Side-chain changes in a minibinder against a GPP34 domain-containing protein

Target sequence: MTDNLSLPCLMYLLAHDAAAEAPYDRARTALLVRAAALTDLALRGRLREDGGTVTASGTPPTGDVVLDGVLREAGDGHGFKFLVRRHRKRTLAQVEDQLAAAGLLRVKEPRTPFGARRPAVTDPAEPAALHARLATALHDATPVRELPATDAALLALASAGGIRSVVSRREDKTYRARIDACTKSLACLAPGLEHAVRDLPTTMIAAQGGMGGS

Starting binder: MKKKYYEVKSKSKKEAIKKAKKLAKKIEKKYGDKSLRAYLFPSPKYGYLVIIANKKVLRLYKKYEIR

Here is the predicted structure of the unmutated complex.
């Protein structure tokens, strides 16, 4: 099931699982799924970077609603860092819809009329298998460029996004060089993508402090 | 070759646990690895999935541990 999921869906499952430090940190998760969608498109060869500006490459649509929505945003004169923040609430909802349609997520009705709906993971085996896959990639002696590119990308995103169920604080220190190599591998896709992922902790702090609210 | 984790699948919970414990003991004997733990998950796809791995791999899935 997770074998066919896009990176934003995989990152959502990792961020939302029972082991996540903040299961309702929607602001962090929204930015993380944006970064994951851009990374997924870059891995597919669907984004180019020229002079700090992101443009779309190729036709036709990917056929994935989340990825195609992000792809249509390319070409508006913006870089990766801006695109990470753009439309993040909409993208998060689309990821939740895709996971619900895949039978991996259920949206629970709020207990009060003013409460927000709470998504819940319905199949714990799938996030657990994904965790085992990523823990193997993190702890293995295999050189980073010999890892599946998606595993390297997920490790970089999980570290930058503060997903401690995937990369604990201790592991972040112990495997710093390996995680840095995973993050650097994104520069081969686009230098601005690497920079946006490295800046993700700062972006997440700014979003929580309301810097982007007005 | 020694894997970083192993999977056991069965429609029967009892059979999945039995197979997983047998496999874990086999790996412990062959490689001397006493750090393995087993984690049981209900799965719509498989019936039951057991993941066998070093306890650090699934450190936050302790409530699913069967050993």
């Amino acid at each position: 099931m997770t074998d066919n999921l896009s990176l934003p869906c995989l990152m959502y499952l990792l961020a939302h699982d029972a082991a996540a430090e903040a299961p309702y940190d929607r602001a962090r998760t929204a930015l993380l799924v944006r970064a994951a969608a851009l990374t997924d498109l870059a891995l597919r060869g669907r984004l180019r970077e020229d002079g700090g500006t992101v443009t779309a490459s190729g036709t036709p649509p990917t056929g994935d609603v989340v990825l195609d929505g992000v792809l249509r945003e390319a070409g508006d004169g913006h870089g990766f860092k801006f695109l990470v923040r753009r439309h993040r609430k909409r993208t998060l909802a689309q990821v939740e819809d895709q996971l619900a349609a895949a039978g991996l997520l259920r949206v629970k009705e709020p207990r009060t009329p003013f409460g927000a709906r709470r998504p819940a993971v319905t199949d714990p085996a799938e996030p657990a298998a994904l965790h085992a896959r990523l823990a193997t990639a993190l702890h293995d002696a295999t050189p980073v460029r010999e890892l599946p590119a998606t595993d390297a990308a997920l490790l970089a995103l999980a570290s930058a996004g503060g997903i401690r169920s995937v990369v604990s604080r201790r592991e972040d220190k112990t495997y710093r060089a390996r995680i840095d190599a995973c993050t650097k591998s994104l520069a081969c896709l686009a230098p601005g993508l690497e920079h946006a992922v490295r800046d993700l902790p700062t972006t997440m702090i700014a979003a929580q402090g309301g810097m982007g609210g007005s | 070759m020694k894997k970083k984790y192993y999977e056991v699948k069965s429609k029967s919970k009892k059979e999945a646990i039995k197979k997983a414990k047998k496999l874990a003991k086999k790996i412990e004997k062959k490689y001397g690895d006493k750090s393995l733990r087993a984690y049981l998950f209900p799965s719509p796809k498989y019936g039951y999935l057991v993941i066998i791995a070093n306890k650090k791999v699934l450190r936050l899935y302790k409530k699913y541990e069967i050993r």

All structures and effects here are computational: a prediction, not an assay, decides each outcome.

1. Lys45→Arg moves predicted binding upward from the starting design. In this binder loop, lysine only grazes target Met1 and Glu126. Arginine forms salt bridges with target Asp3 and Glu126 and hydrogen-bonds to the Asp3 backbone, probably because its broad guanidinium group can serve several partners. This design becomes the reference, on which changes are built and judged until a better one replaces it.

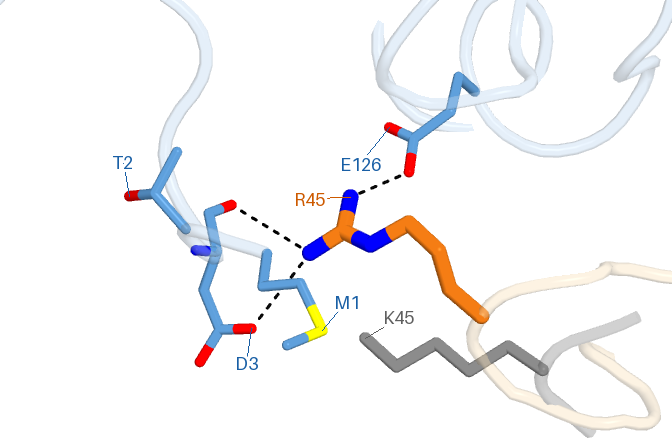
Lys45→Arg, with the old side chain gray, the new one orange, and target Met1, Thr2, Asp3 and Glu126 blue. These views use one predicted model apiece and draw its polar contacts as dashes; the text counts only contacts that most of the models share.

2. The Lys4→Phe/Tyr61→Phe design has a higher predicted affinity than the reference. Lys4 hardly reaches target Thr136, whereas Phe4 lies against Ala135, Thr136 and His139 on a target helix. Phe61 gives up a hydrogen bond to target Asp17 but covers Pro127, Ala128 and His131. Either ring could supply the gain, and both are carried forward.

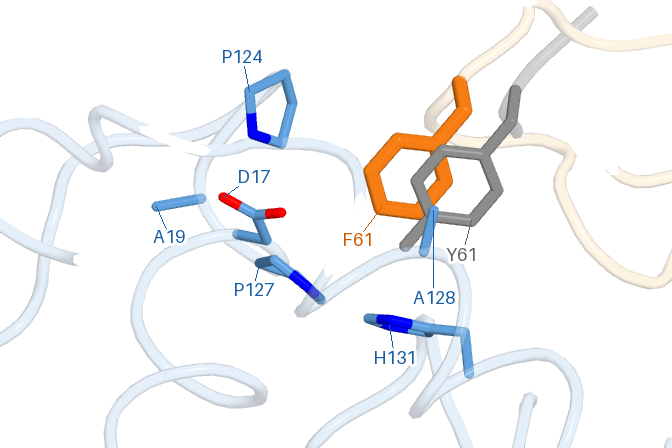
Tyr61→Phe near target Asp17, Pro127, Ala128 and His131.

3. As far as predicted binding goes, Tyr5→His/Leu60→Ile is beneficial. On the binder's first strand, His5 trades contact with target Arg133 for hydrogen bonds to Thr136 and the Ala132 backbone. Loop residue Ile60 keeps contact with target Ser165 and adds Asp17. Either the polar bonds or the extra packing may help, and the pair joins the reference.

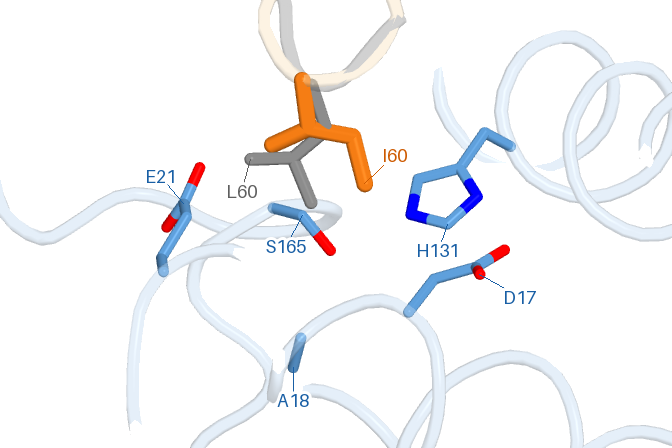
Leu60→Ile near target Asp17, His131 and Ser165.

4. Put simply, His5→Phe/Phe61→Val is predicted to make the binder stick far less tightly. Phe5 cannot make histidine's hydrogen bonds, and the small Val61 touches only target Ala128, abandoning Asp17, Pro127 and His131. The binder also shifts on the target. Both losses plausibly matter, and the reference stands.

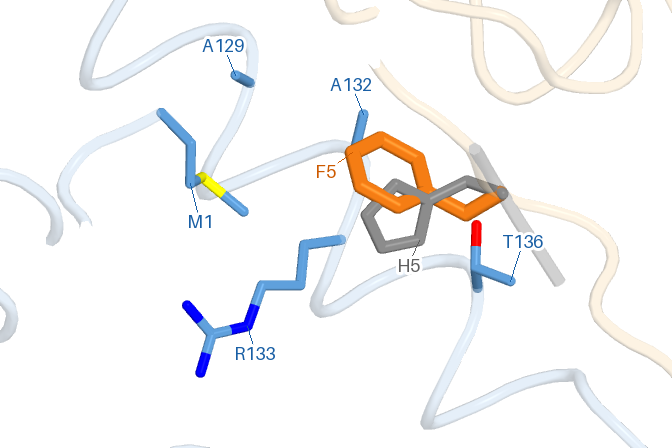
His5→Phe near target Ala132, Arg133 and Thr136, with the old binder overlaid on the new pose.

5. Val57→Phe moves predicted binding in neither direction to speak of. The larger loop residue keeps target Ala135 and exchanges Ala132 for His139, while binder Phe4 loses its own contact with that Ala135. The ring seems to redistribute packing without improving it, and is not kept.

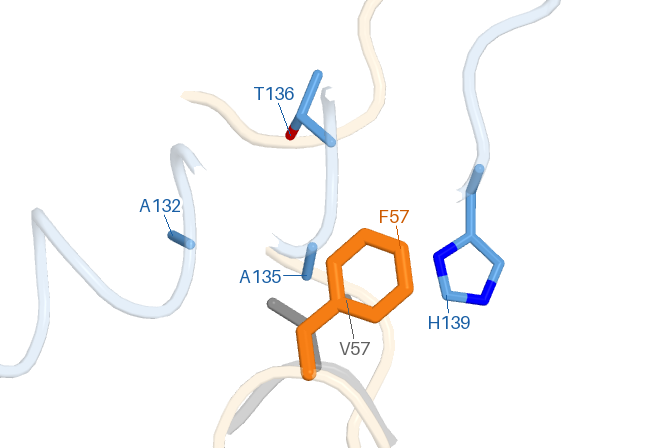
Val57→Phe near target Ala132, Ala135 and His139.

6. The modelled affinity of the Ile60→Thr design is about the same as that of the reference. Threonine still rests against target Ser165 but loses Asp17, which suggests that the latter contact contributes little. Ile60 stays.

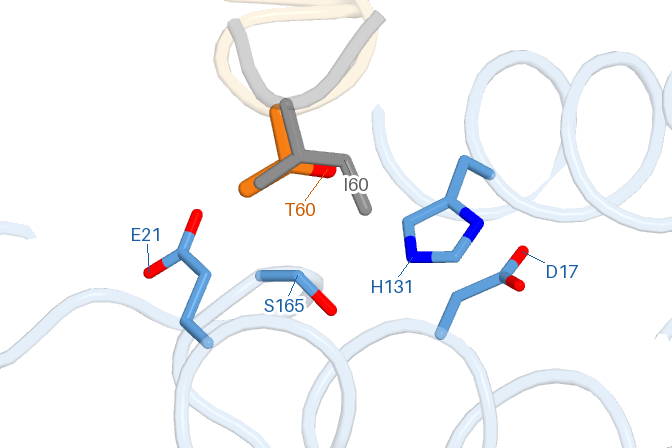
Ile60→Thr near target Asp17 and Ser165.

7. For computed binding, Lys9→Gln is essentially neutral. Neither side chain at this first-strand position makes lasting contact with the target, so the charge probably has little to do there. The reference is unchanged.

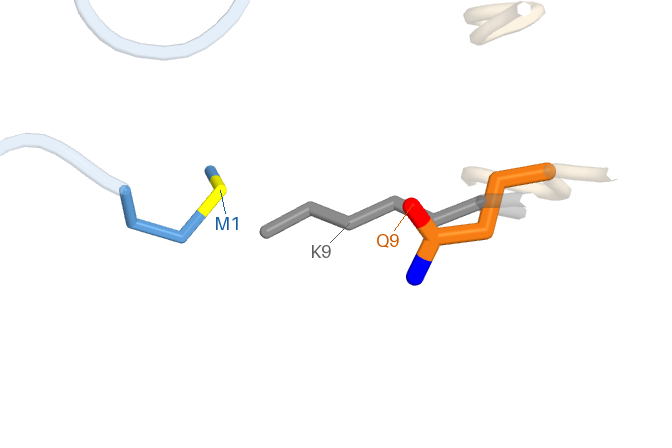
Lys9→Gln, shown with target Met1.

8. Tyr46→Arg/Val57→Phe is expected to loosen the binder's hold. On the third strand, Arg46 replaces glancing contacts with a salt bridge to target Glu126 and a hydrogen bond to the Met1 backbone. However, Phe57 only brushes target Ala135, and binder Leu58 and Arg59 lose contacts. Since Val57→Phe alone is neutral, Arg46 or the combination is the likely cause, and neither change is kept. A new salt bridge need not pay for losses elsewhere.

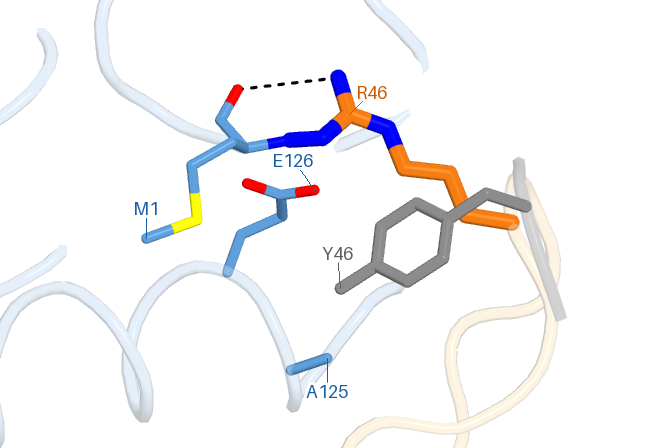
Tyr46→Arg near target Met1, Ala125 and Glu126.

9. Phe41→Met/Arg45→Pro sends predicted binding sharply downward. In the reference, Phe41 on the second strand covers target Pro124, Ala125 and Ala128, while Arg45 pairs with target Asp123 and Glu126. The new design cannot be placed reliably, so its contacts are unknown, but losing a flat ring and a charge, or stiffening the loop, could be responsible. It is dropped.

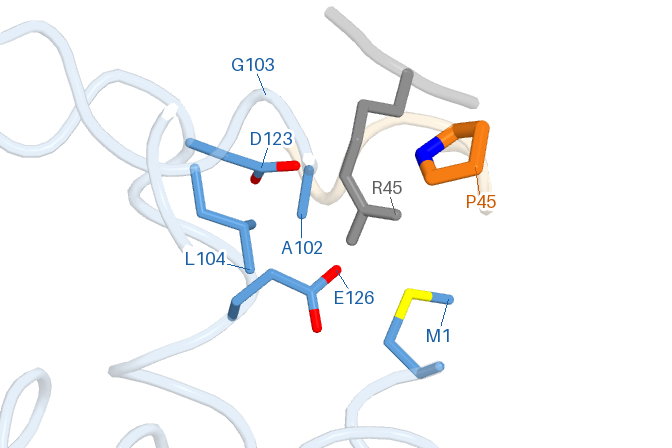
Arg45→Pro overlaid on the earlier pose, near target Met1, Asp123 and Glu126.

10. Compared with the reference, the His5→Thr/Ser12→Asp design has a higher computed affinity. Thr5 still touches target Ala132 and hydrogen-bonds to Thr136, though the bond to the Ala132 backbone goes. Binder loop position 12 has no stable contact before or after. The contacts do not explain the gain, although threonine's preference for strands might contribute. This is the new reference.

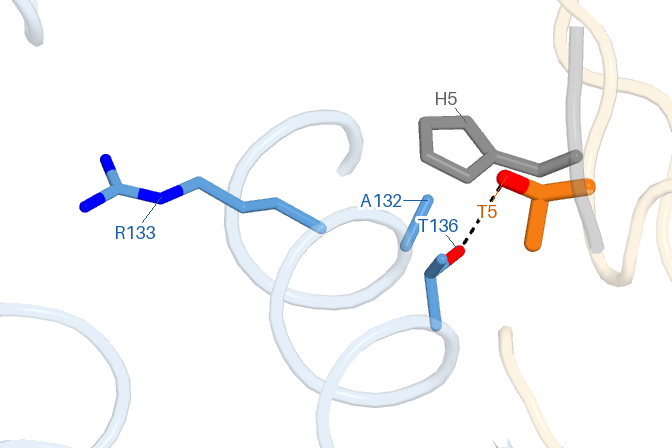
His5→Thr near target Ala132, Arg133 and Thr136.

11. As far as modelled binding goes, Phe4→Tyr/Val57→Leu is detrimental. Tyr4 keeps the ring's contacts and adds a hydrogen bond to target His139, and Leu57 still meets target Ala135. Yet binder Ile51 and Leu58 lose target Ala129 and Ala128, respectively. The extra bulk may prop the surfaces apart, and the reference stands.

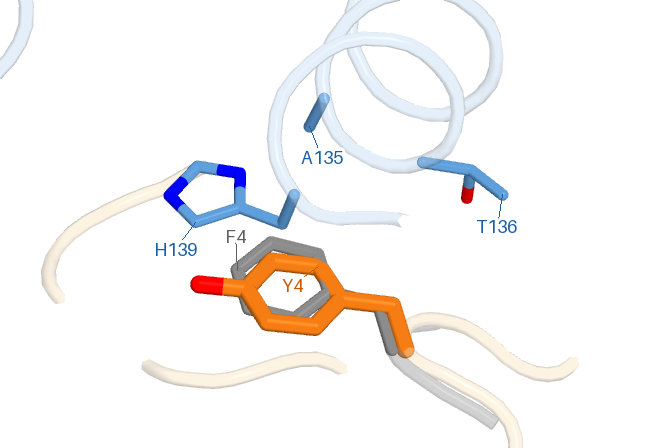
Phe4→Tyr near target Ala135, Thr136 and His139.

12. In short, Thr5→His/Ile60→Val makes the binder stick less tightly in the prediction. His5 retains threonine's contacts with target Ala132 and Thr136, and Val60 retains target Ser165, so the contacts offer no clear cause. Together with design 10, this hints that position 5 prefers threonine, though neither design isolates it. Both changes are discarded.

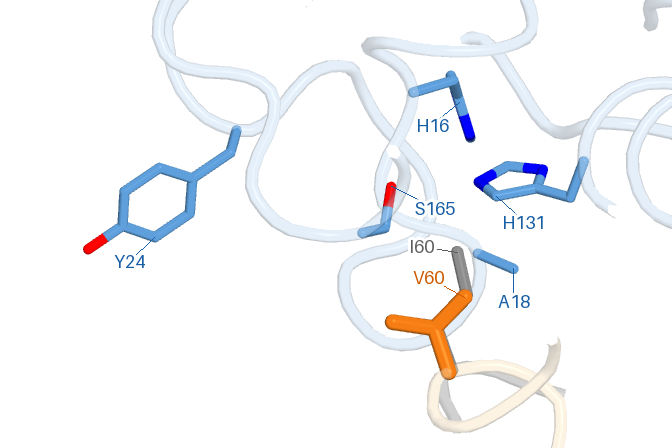
Ile60→Val near target Ala18, His131 and Ser165.

13. With Arg45→Tyr/Arg59→Leu, predicted binding falls steeply. In the reference, Arg45 bridges target Asp3 and Glu126, while loop residue Arg59 hydrogen-bonds to the backbone of target Arg164 and leans on Ser165. No dependable arrangement emerges for the new design, perhaps because two polar anchors go at once. The arginines stay.

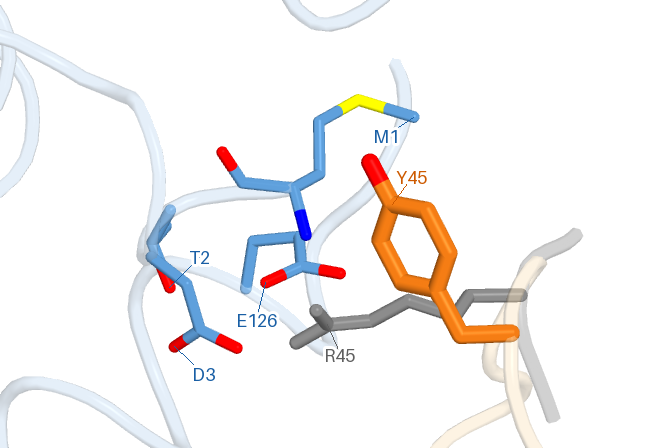
Arg45→Tyr overlaid on the earlier pose, near target Met1, Asp3 and Glu126.

14. The expected affinity of the Arg45→Asn/Leu49→Glu design is far lower than that of the reference. Asn45 loses the salt bridges and finds no steady partner. Leu49, on the third strand, rests on target Ala125, whereas Glu49 hydrogen-bonds to target Ser168 and the backbones of Arg169 and Arg170, with the binder docked differently. The lost positive charge, an acid on a nonpolar patch, or both may disfavor the original fit. Neither change is kept.

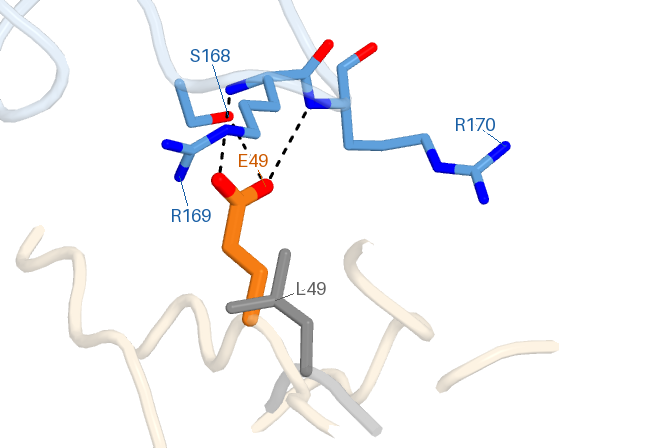
Leu49→Glu near target Ser168, Arg169 and Arg170, with the old binder overlaid on the new pose.

15. For predicted binding, Phe4→Tyr/Thr5→Ile is strongly detrimental. Tyr4 again hydrogen-bonds to target His139 but now leaves Thr136. Ile5 keeps target Ala132 but has no hydroxyl to offer Thr136. Releasing that residue from both positions may explain the large drop, and the reference remains.

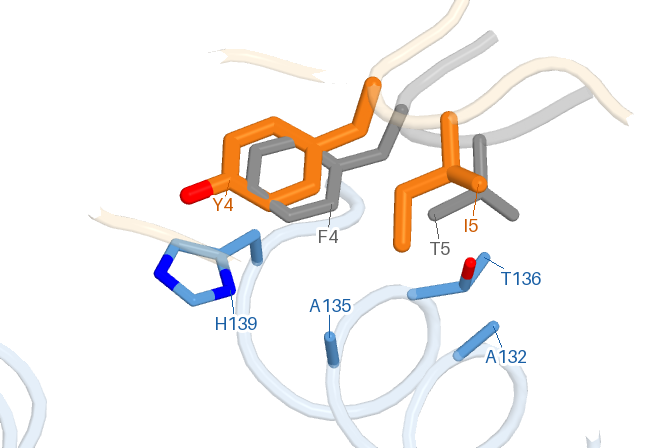
Phe4→Tyr/Thr5→Ile near target Ala132, Ala135, Thr136 and His139.

16. Put simply, Thr5→His/Leu58→Lys weakens the binder's modelled grip. His5 preserves the contacts with target Ala132 and Thr136. Loop residue 58 leaves target Ala128 for a salt bridge with Glu171 and hydrogen bonds to the Ser165 and Val166 backbones. The binder shifts, and its Ile51, Val57 and Arg59 lose contacts, which may outweigh the new bonds. The pair is dropped.

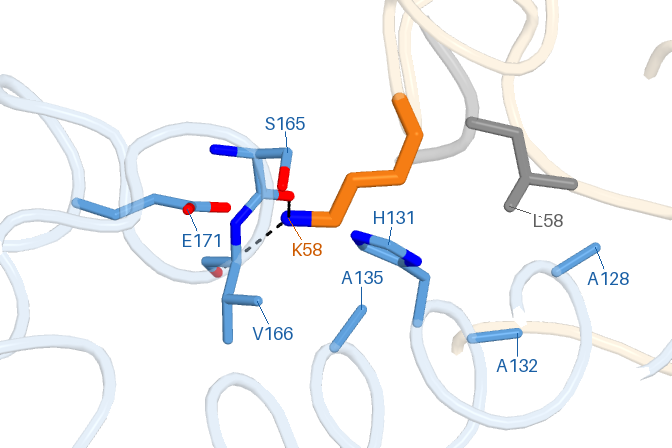
Leu58→Lys near target Ala128, Ser165, Val166 and Glu171.

17. Lys26→Glu leaves predicted binding about level. This position on the binder's helix has no persistent target contact with either charge, which probably explains its tolerance. The reference keeps Lys26.

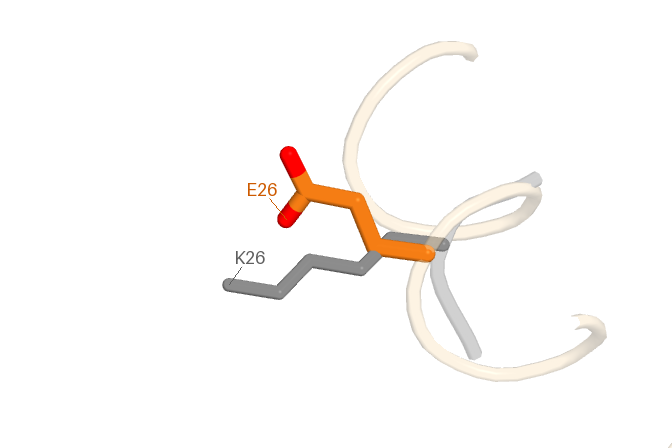
Lys26→Glu, with no target residue near enough to be drawn.

18. The Ser43→Val/Arg59→Val design has a far lower computed affinity than the reference. Ser43, on the second strand, only skims target Asp123 and Ala125, while Arg59 holds the backbone of target Arg164. The new placement is too uncertain to read, but valine might crowd position 43 and cannot supply arginine's side-chain hydrogen bond. Neither change is adopted.

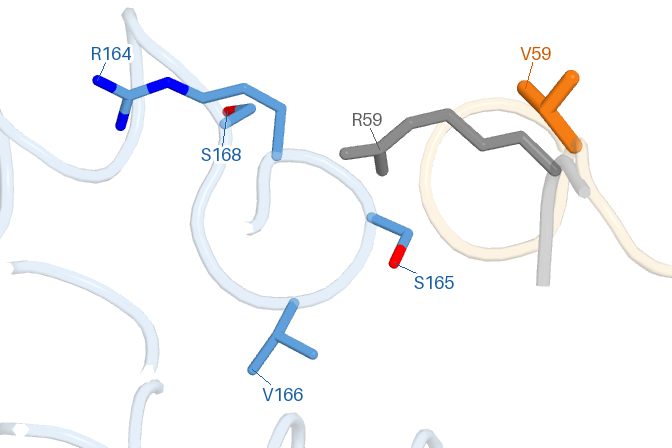
Arg59→Val overlaid on the earlier pose, near target Arg164 and Ser165.

The best overall is design 10, which is predicted to bind far better than the start, with a confidently modelled interface. It carries Lys4→Phe/Tyr5→Thr/Ser12→Asp/Lys45→Arg/Leu60→Ile/Tyr61→Phe.

Final binder: MKKFTYEVKSKDKKEAIKKAKKLAKKIEKKYGDKSLRAYLFPSPRYGYLVIIANKKVLRIFKKYEIR

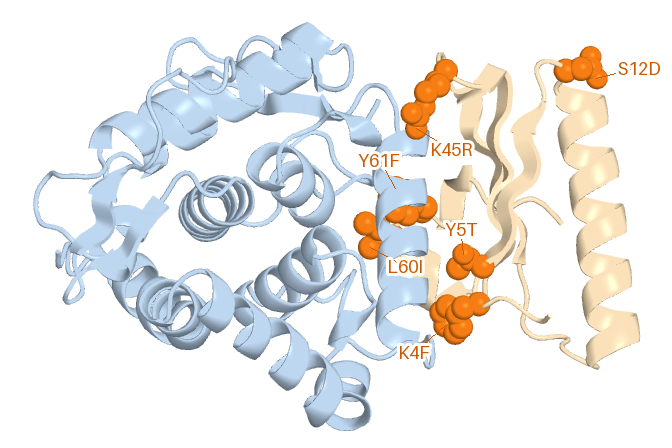
The final complex, with the target pale blue, the binder pale orange and side chains that differ from the start as orange spheres.

The predictions favor a nonpolar cover for the target's alanine-rich helix from Pro124 to His139. Binder Phe41, Leu49, Ile51, Leu58, Phe61 and Tyr64 cover its first part, and Val57 and Phe4 its far end. Polar anchors surround this cover. The best supported is binder Arg45 against target Asp3 and Glu126, the only gain from a single change. Paired changes also suggest a small hydrogen-bonding residue at position 5, facing target Thr136, and arginine at 59, facing the backbone of target Arg164.

Binder positions 9, 26 and 60 tolerate the single changes tried, and extra bulk at 57 brings no gain. Although the evidence comes from pairs, the predictions argue against removing the anchoring arginines, giving up the rings at 41 and 61, making position 5 nonpolar, or putting a charge at 46, 49 or 58. They favor preserving the packing on the helix over adding a hydrogen bond or salt bridge at its expense.